Substitutions in an antibody Fv directed at HigA-2

The target is the antitoxin HigA-2 from Vibrio cholerae serotype O1.

Target sequence: MSNRDLFAELSSALVEAKQHSEGKLTLKTHHVNDVGELNISPDEIVSIREQFNMSRGVFARLLHTSSRTLENWEQGRSVPNGQAVTLLKLVQRHPETLSHIAEL

Starting Fv, numbered sequentially along each chain: VH: EVQLVQSGAEVKKPGSSVKVSCKASGGTFRHYTISWVRQAPGQGLEWMGGIIPILDYINYAQKFQGRVTITADESTSTAYMELSSLRSEDTAVYYCARKGLFDFIYQASPDSWGQGTLVTVSS VL: NFMLTQPHSVSESPGKTVTISCTRSSGDIGRNSVYWYQQRPGSAPTTVIYRNNKRPSGVPDRFSGSIDSSSNSASLTISGLKTEDEADYYCQSSDSSSDTRVFGGGTKLTVL

Modelled complex:
């Protein structure tokens, strides 16, 4: 199966759509002009998953990441990158996005 | 609305296997979380495992790991549970039950249970 | 993993109120949804409460569910008790880390 990182691809697509009106495309798909203002706490990550009544294993699989990575975020042992924060905020604000991700 | 219809009762000898089917109608089968739950005579409910077809995600209760196999066929909207190396203590009614994976998003239907399948293991 | 503990049996008179407890042995009861199932003799279980305190269509409003974080428990409350409420009642919750589901031992409700 493809080793494509769907999490990074979804984040990059959202960032590129946001920045498209600013002229020339960015040199890197991961460059996010407003990343510094887009933050998420460990408690918010847990809250998003729990509002869907999902285990770490199920939620991580939907987001195409590992249960260990998600656990590290939820416990504050690591910080999600800007693409992950964007995806989590999108899911938080627009819960139906999660069902669309499942269909990829 | 969502109905789960299970295969008929079975009588099995110790050491054999049984495979119970659970056919769903209504709703979107691939979005279900389907659990298998058994109930021995006069006893409570015991979760055996479950499957989420859209994710190809399968989880088994530790007690049944190695003896139970849960599968789903999206083309027929049918889930299966196979229990091997049957013993007399496996005599029980076996239920399938479903929840919607995205219930919190779509005002999903309440949980549904199949009618149960009696499996009798006798020597 | 964890256990959900329910009283083995409860009884009460018609018209009165009964509460069935469901105590979680480890982990926070508030972190995972609690479901309540009614099972009449010879029948499959049916859902009477989902996601802690919500009623499916067709379940009377005299059935209610609640969570008490201080005692780490959930409760099913049935007011205006009717003889038709006589059944076994099970709570169910899950473990976020292992994705396992656990049922309580069940409570036999007798309506005298």
């Amino acid at each position: 199966m493809s080793n494509r990182d769907l999490f990074a691809e979804l984040s990059s697509a959202l960032v590129e759509a946001k920045q498209h009106s600013e002229g020339k495309l960015t040199l890197k798909t991961h460059h996010v002009n407003d990343v510094g203002e887009l933050n998420i706490s460990p408690d918010e990550i847990v809250s998003i998953r729990e509002q869907f009544n999902m285990s770490r294993g199920v939620f991580a699989r939907l987001l195409h990441t590992s249960s260990r990575t998600l656990e590290n975020w939820e416990q504050g042992r690591s910080v999600p990158n800007g693409q992950a924060v964007t995806l989590l905020k999108l899911v938080q604000r627009h819960p139906e996005t999660l069902s669309h991700i499942a269909e990829l | 609305e969502v109905q789960l219809v299970q295969s008929g009762a079975e009588v099995k000898k110790p050491g054999s296997s049984v495979k119970v089917s659970c056919k769903a109608s209504g709703g979107t089968f691939r979005h279900y979380t389907i659990s298998w739950v058994r109930q021995a005579p006069g006893q409570g409910l015991e979760w055996m495992g479950g499957i989420i077809p859209i994710l190809d995600y399968i989880n088994y209760a530790q007690k049944f790991q190695g003896r139970v196999t849960i599968t789903a066929d999206e083309s027929t909207s049918t889930a299966y549970m196979e229990l091997s190396s049957l013993r007399s203590e496996d005599t029980a009614v076996y239920y399938c039950a479903r929840k919607g994976l995205f219930d919190f998003i779509y005002q999903a239907s309440p949980d549904s249970w199949g009618q149960g399948t009696l499996v009798t293991v006798s020597s | 993993n964890f256990m959900l503990t329910q009283p083995h049996s409860v009884s009460e008179s018609p018209g009165k109120t009964v509460t069935i407890s469901c105590t979680r042995s480890s982990g926070d009861i508030g972190r995972n949804s609690v479901y309540w199932y009614q099972q009449r003799p010879g029948s499959a279980p049916t859902t009477v409460i989902y996601r802690n305190n919500k009623r499916p269509s067709g379940v009377p409003d005299r059935f209610s569910g609640s969570i008490d974080s201080s005692s780490n428990s959930a409760s099913l409350t049935i007011s205006g008790l009717k003889t038709e409420d006589e059944a076994d009642y099970y709570c169910q919750s899950s473990d976020s880390s292992s994705d396992t589901r656990v049922f309580g031992g069940g409570t036999k409700l007798t309506v005298l």

All structures and outcomes here come from comparing computed models of the complex, and none is measured.

In the first trial, the binder with VL Ser96Leu + VL Ser97Asp is predicted to slightly outbind the starting design. It becomes the reference, the design that subsequent trials build on and are compared with. VL Leu96 keeps the serine's backbone hydrogen bond to target Arg56 and adds packing against target Glu50, Asn53, Met54 and Ser55. VL Asp97 forms salt bridges with target Arg49 and Arg56, where serine only grazed the latter. Either the packing or the charge pairing could account for the gain.

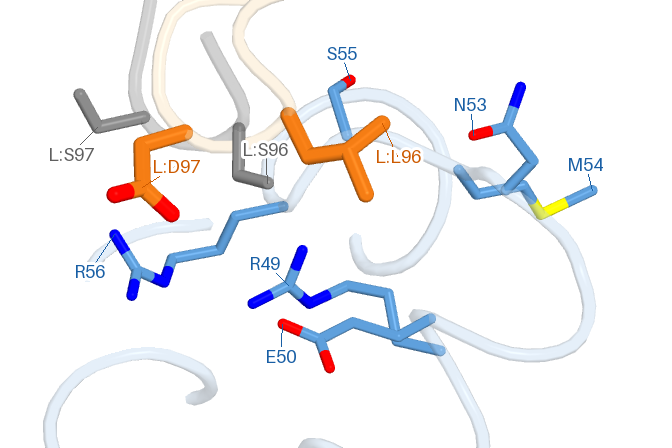
VL Ser96Leu + VL Ser97Asp, with old side chains gray, new ones orange, and target residues including Arg49, Glu50 and Arg56 blue. In every panel, a dashed line is a polar contact in that particular model; only those that persist from model to model count as bonds in the text.

VL Leu96Ser + VL Arg101Ile, when compared with the reference, produces looser predicted binding and is dropped. The serine hydrogen-bonds to target Arg49 and rests against target Arg56, but gives up the leucine's broad packing and backbone bond. VL position 101 has no lasting target contact in either form, though an indirect effect is possible.

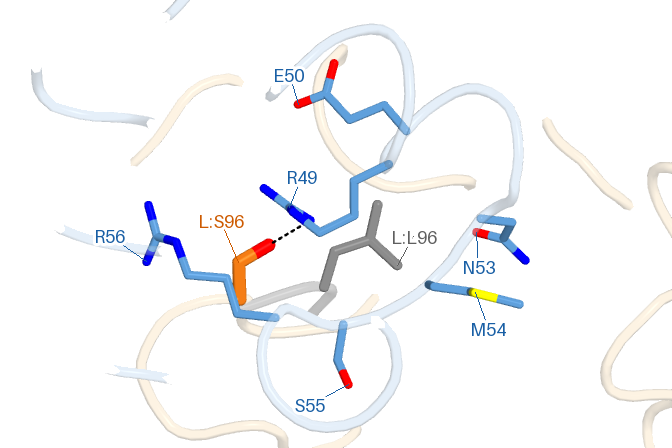
VL Leu96Ser beside target Arg49, Glu50 and Asn53 through Arg56.

Under VH Tyr57Leu + VH Phe104Ile + VL Leu96Ser, the modelled interface becomes neither stronger nor weaker, and the reference stands. VH Leu57 keeps target Val58 but loses target Gly57, while VH Ile104 meets target Phe52 as the phenylalanine did. VL Ser96 again sheds packing, yet this time retains the backbone bond to target Arg56. New contacts elsewhere, including VH Phe102 on target Met54, may compensate.

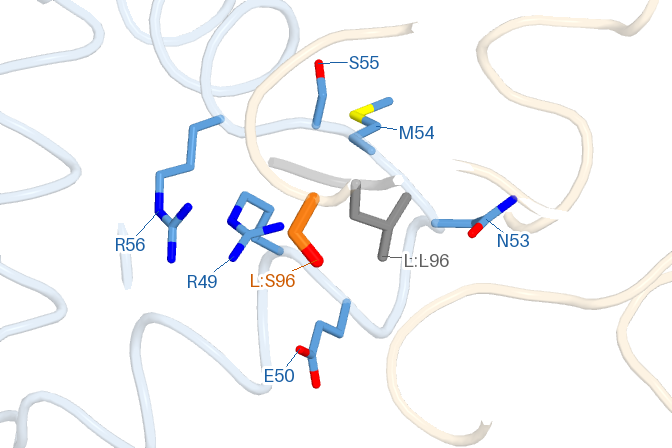
VL Leu96Ser with target residues including Asn53, Ser55 and Arg56.

VH Tyr57Phe + VH Ile105Trp is predicted to weaken binding and is not kept. VH Phe57 adds contact with target Arg61. VH Ile105 lies against target Phe52, Pro95, Glu96 and Leu98, whereas tryptophan reaches only Glu96, and neighbouring VH Tyr106 loses its hydrogen bond to target Ser99. The indole may be too bulky for this largely nonpolar patch, although it is not tested alone.

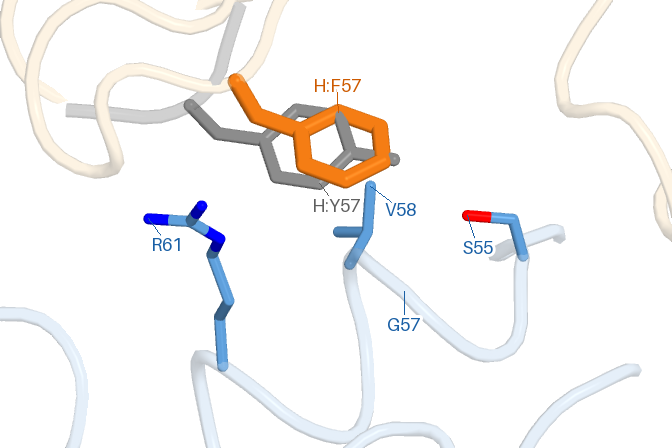
VH Tyr57Phe near target Gly57, Val58 and Arg61.

The binder with VH Asp111Pro is expected to outbind the reference and takes its place. Neither residue at this CDR-H3 position makes sustained contact with the target. Elsewhere in the loop, VH Phe102 trades target Leu62 for Met54, which hardly explains the gain. Proline removes a charge and restricts the backbone, so it may favor a useful loop shape.

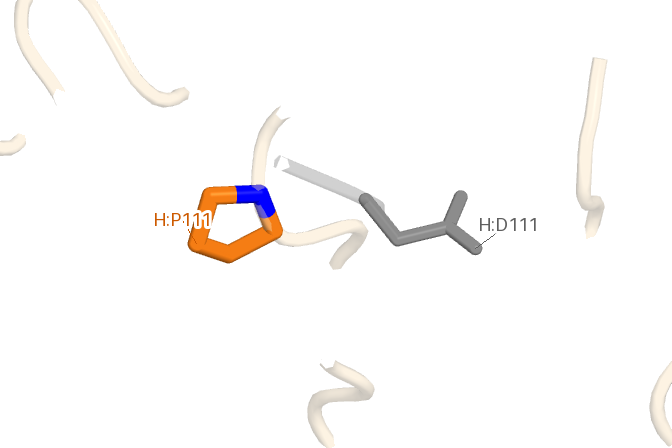
VH Asp111Pro, with the old binder laid onto the new pose and no target residue near enough to draw.

Compared with this reference, VH His31Lys + VH Leu55Tyr + VL Leu96Tyr produces far looser predicted binding and is discarded. VH Lys31 replaces a hydrogen bond to target Glu103 with a salt bridge, but VH Arg30 loses its own bridge to that residue. VH Tyr55 reaches target Ala102 while losing the backbone hydrogen bond to target Arg61. VL Tyr96 keeps its backbone bond but none of the leucine's packing. Both leucine sites may accommodate large rings poorly, though the three effects cannot be separated.

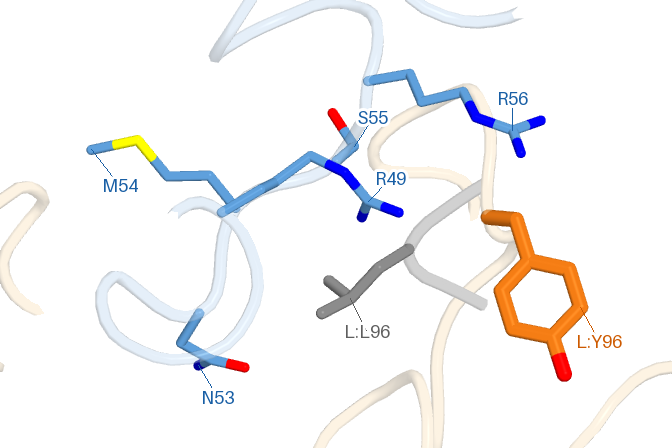
VL Leu96Tyr alongside target Arg49 and Asn53 through Arg56.

Under VH Tyr106Ser, the modelled interface becomes weaker, so the tyrosine stays. This CDR-H3 residue lies against target Glu96 and Ser99 and hydrogen-bonds to the latter, whereas serine makes no persistent contact. Serine also carries a hydroxyl, but apparently lacks the reach and surface to engage this helix.

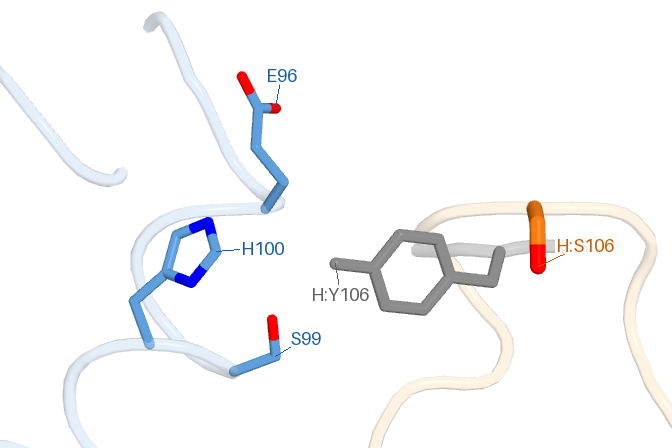
VH Tyr106Ser facing target Glu96, Ser99 and His100.

VH Ile54Val + VL Ser33Asn + VL Arg101Glu has essentially no effect on predicted binding, leaving the reference unchanged. Valine covers target Ala102 as isoleucine does, and asparagine settles against target Asn53, which serine only brushes. VL position 101 still has no regular target contact despite its reversed charge. VH Phe104 gains some nonpolar contacts while VH Ile105 loses others, and these shifts may cancel.

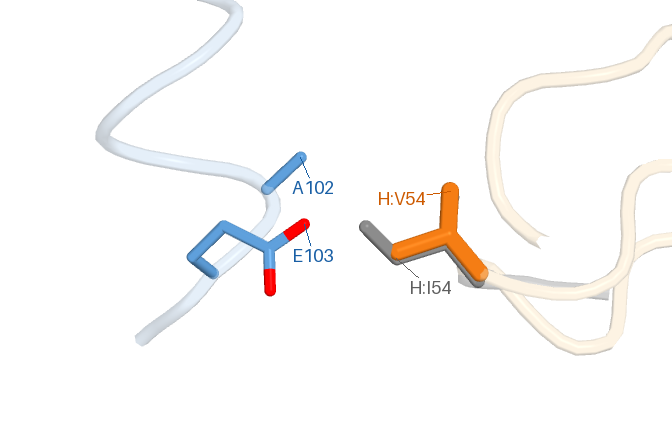
VH Ile54Val next to target Ala102 and Glu103.

The binder with VH Leu55Ile + VH Ile105Phe + VL Asn32His is predicted to slightly underperform the reference and is set aside. VH Ile55 keeps the leucine's contacts and adds target Val58, VH Phe105 meets the same partners as isoleucine, and VL His32 remains at the fringe of target Asn53. The small cost may arise elsewhere, since VL Leu96 loses its backbone bond to target Arg56 and VH Tyr106 its packing with target Glu96.

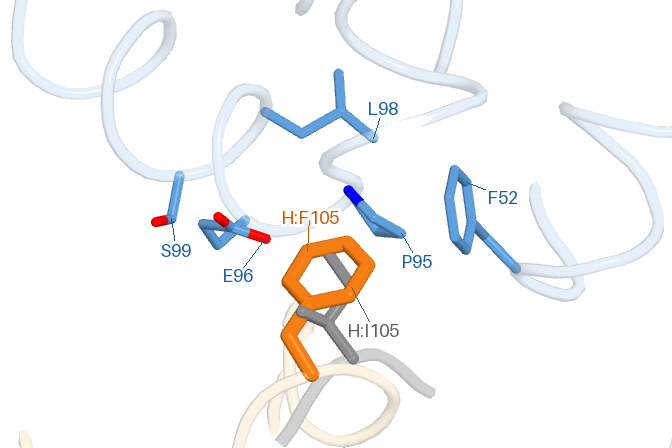
VH Ile105Phe among target Phe52, Pro95, Glu96 and Leu98.

VH Tyr57Leu + VL Ser33Thr produces predicted binding about equivalent to that of the reference, which is retained. Leucine again holds target Val58 without Gly57, while threonine gains a hydrogen bond and packing with target Asn53. Losses elsewhere, including the salt bridge from VL Asp97 to target Arg49, may offset that addition.

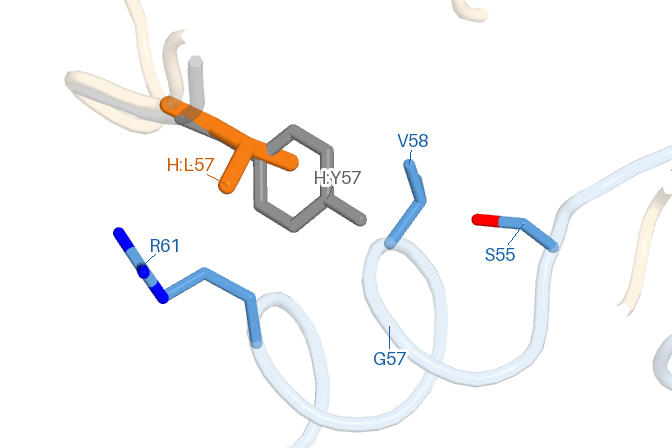
VH Tyr57Leu near target Gly57, Val58 and Arg61.

Under VH Ile54Val + VL Asn32Ser + VL Ser33Asn, the modelled interface becomes stronger, and all three substitutions enter the reference. VH Val54 preserves contact with target Ala102. In CDR-L1, VL Asn33 gains packing and a backbone hydrogen bond with target Asn53, while VL Ser32 only skims that residue, as its predecessor did. Two of these substitutions gave no gain earlier alongside VL Arg101Glu, so either VL Ser32 helps or that glutamate masked a benefit.

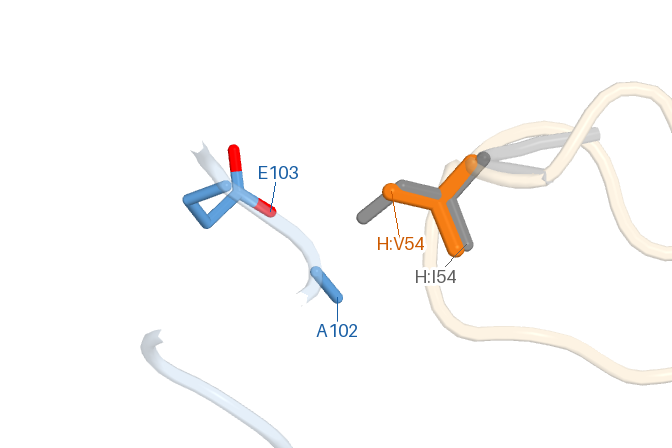
VH Ile54Val with target Ala102 and Glu103.

VL Asp28Lys + VL Leu96Ser weakens computed binding and is not carried forward. VL position 28 has no stable target contact with either charge. VL Ser96 retains the backbone hydrogen bonds to target Arg49 and Arg56 but loses packing against target Glu50, Asn53 and Ser55. That loss is a plausible cause, although one earlier combination tolerated it and the lysine could act indirectly.

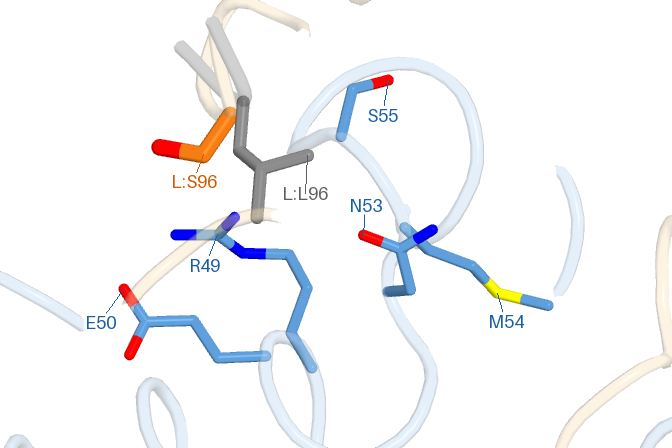
VL Leu96Ser beside target Arg49, Glu50 and Asn53 through Ser55.

The binder with VH Gln107Gly + VL Asn33Ser is predicted to outbind the reference slightly and replaces it. The restored VL Ser33 keeps the backbone bond to target Asn53 without the asparagine's packing, suggesting that this packing is dispensable. Neither residue at VH position 107 consistently touches the target. Glycine might ease the CDR-H3 conformation, but the contacts do not explain the gain.

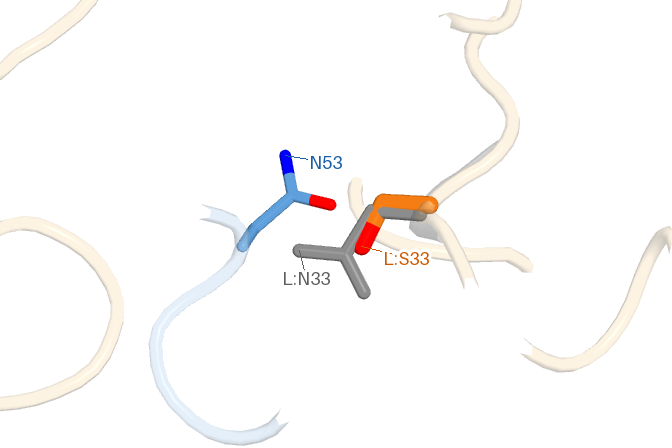
VL Asn33Ser next to target Asn53.

VH Tyr57Phe + VL Leu96Ser + VL Asp97Ser produces looser predicted binding than the reference and is dropped. VH Phe57 again adds target Arg61. The two serines, however, surrender the leucine's packing, its backbone bond to target Arg49, and the aspartate's salt bridges to target Arg49 and Arg56. This agrees with the first trial in suggesting that the CDR-L3 pair is useful, even though VL Asp97 sits near the like charges of target Glu50 and Glu74.

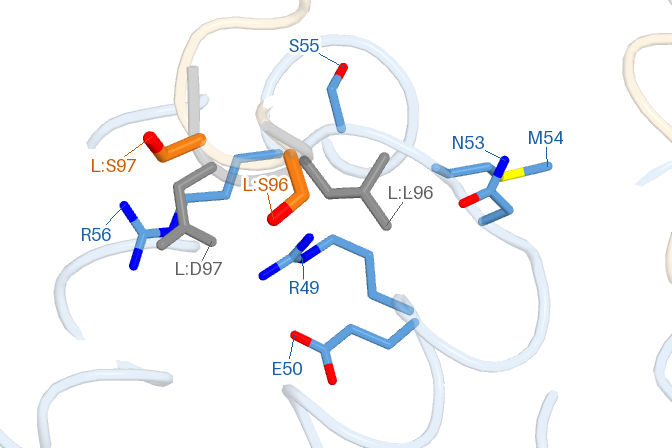
VL Leu96Ser + VL Asp97Ser with target Arg49, Glu50 and Asn53 through Arg56.

The best design overall carries VH Ile54Val + VH Gln107Gly + VH Asp111Pro + VL Asn32Ser + VL Ser96Leu + VL Ser97Asp. It is predicted to bind far better than the start, and its interface is modelled with confidence.

Final sequence: VH: EVQLVQSGAEVKKPGSSVKVSCKASGGTFRHYTISWVRQAPGQGLEWMGGIIPVLDYINYAQKFQGRVTITADESTSTAYMELSSLRSEDTAVYYCARKGLFDFIYGASPPSWGQGTLVTVSS VL: NFMLTQPHSVSESPGKTVTISCTRSSGDIGRSSVYWYQQRPGSAPTTVIYRNNKRPSGVPDRFSGSIDSSSNSASLTISGLKTEDEADYYCQSSDLDSDTRVFGGGTKLTVL

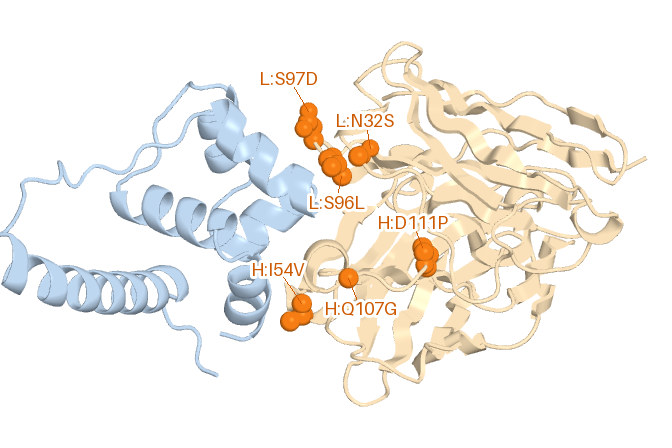
The final complex, with the target pale blue, the binder pale orange, and side chains that differ from the start as orange spheres.

Against this target, the predictions favor a nonpolar CDR-H3 surface, with VH Leu101, Phe102, Phe104 and Ile105 covering target Phe52, Met54, Pro95 and Leu98, and VH Tyr106 reaching target Ser99. In CDR-H2, modest aliphatic side chains at VH positions 52, 54 and 55 suit target Val58, Ala102 and Leu62, while VH position 57 appears to accept tyrosine or leucine. VH Pro111 is favored without a steady contact of its own.

Around this surface, the predictions favor complementary charges: VH Arg30 at target Glu103, VL Arg31 at target Glu50, and VL Asp97 at target Arg49 and Arg56. VL Leu96 supplies packing alongside its backbone hydrogen bonds, and a small polar residue at VL position 33 suits target Asn53. The models argue most directly against shortening VH Tyr106 to serine. On the less certain evidence of combined substitutions, they also discourage tryptophan at VH position 105, tyrosine at VH position 55 or VL position 96, and returning VL positions 96 and 97 to serine.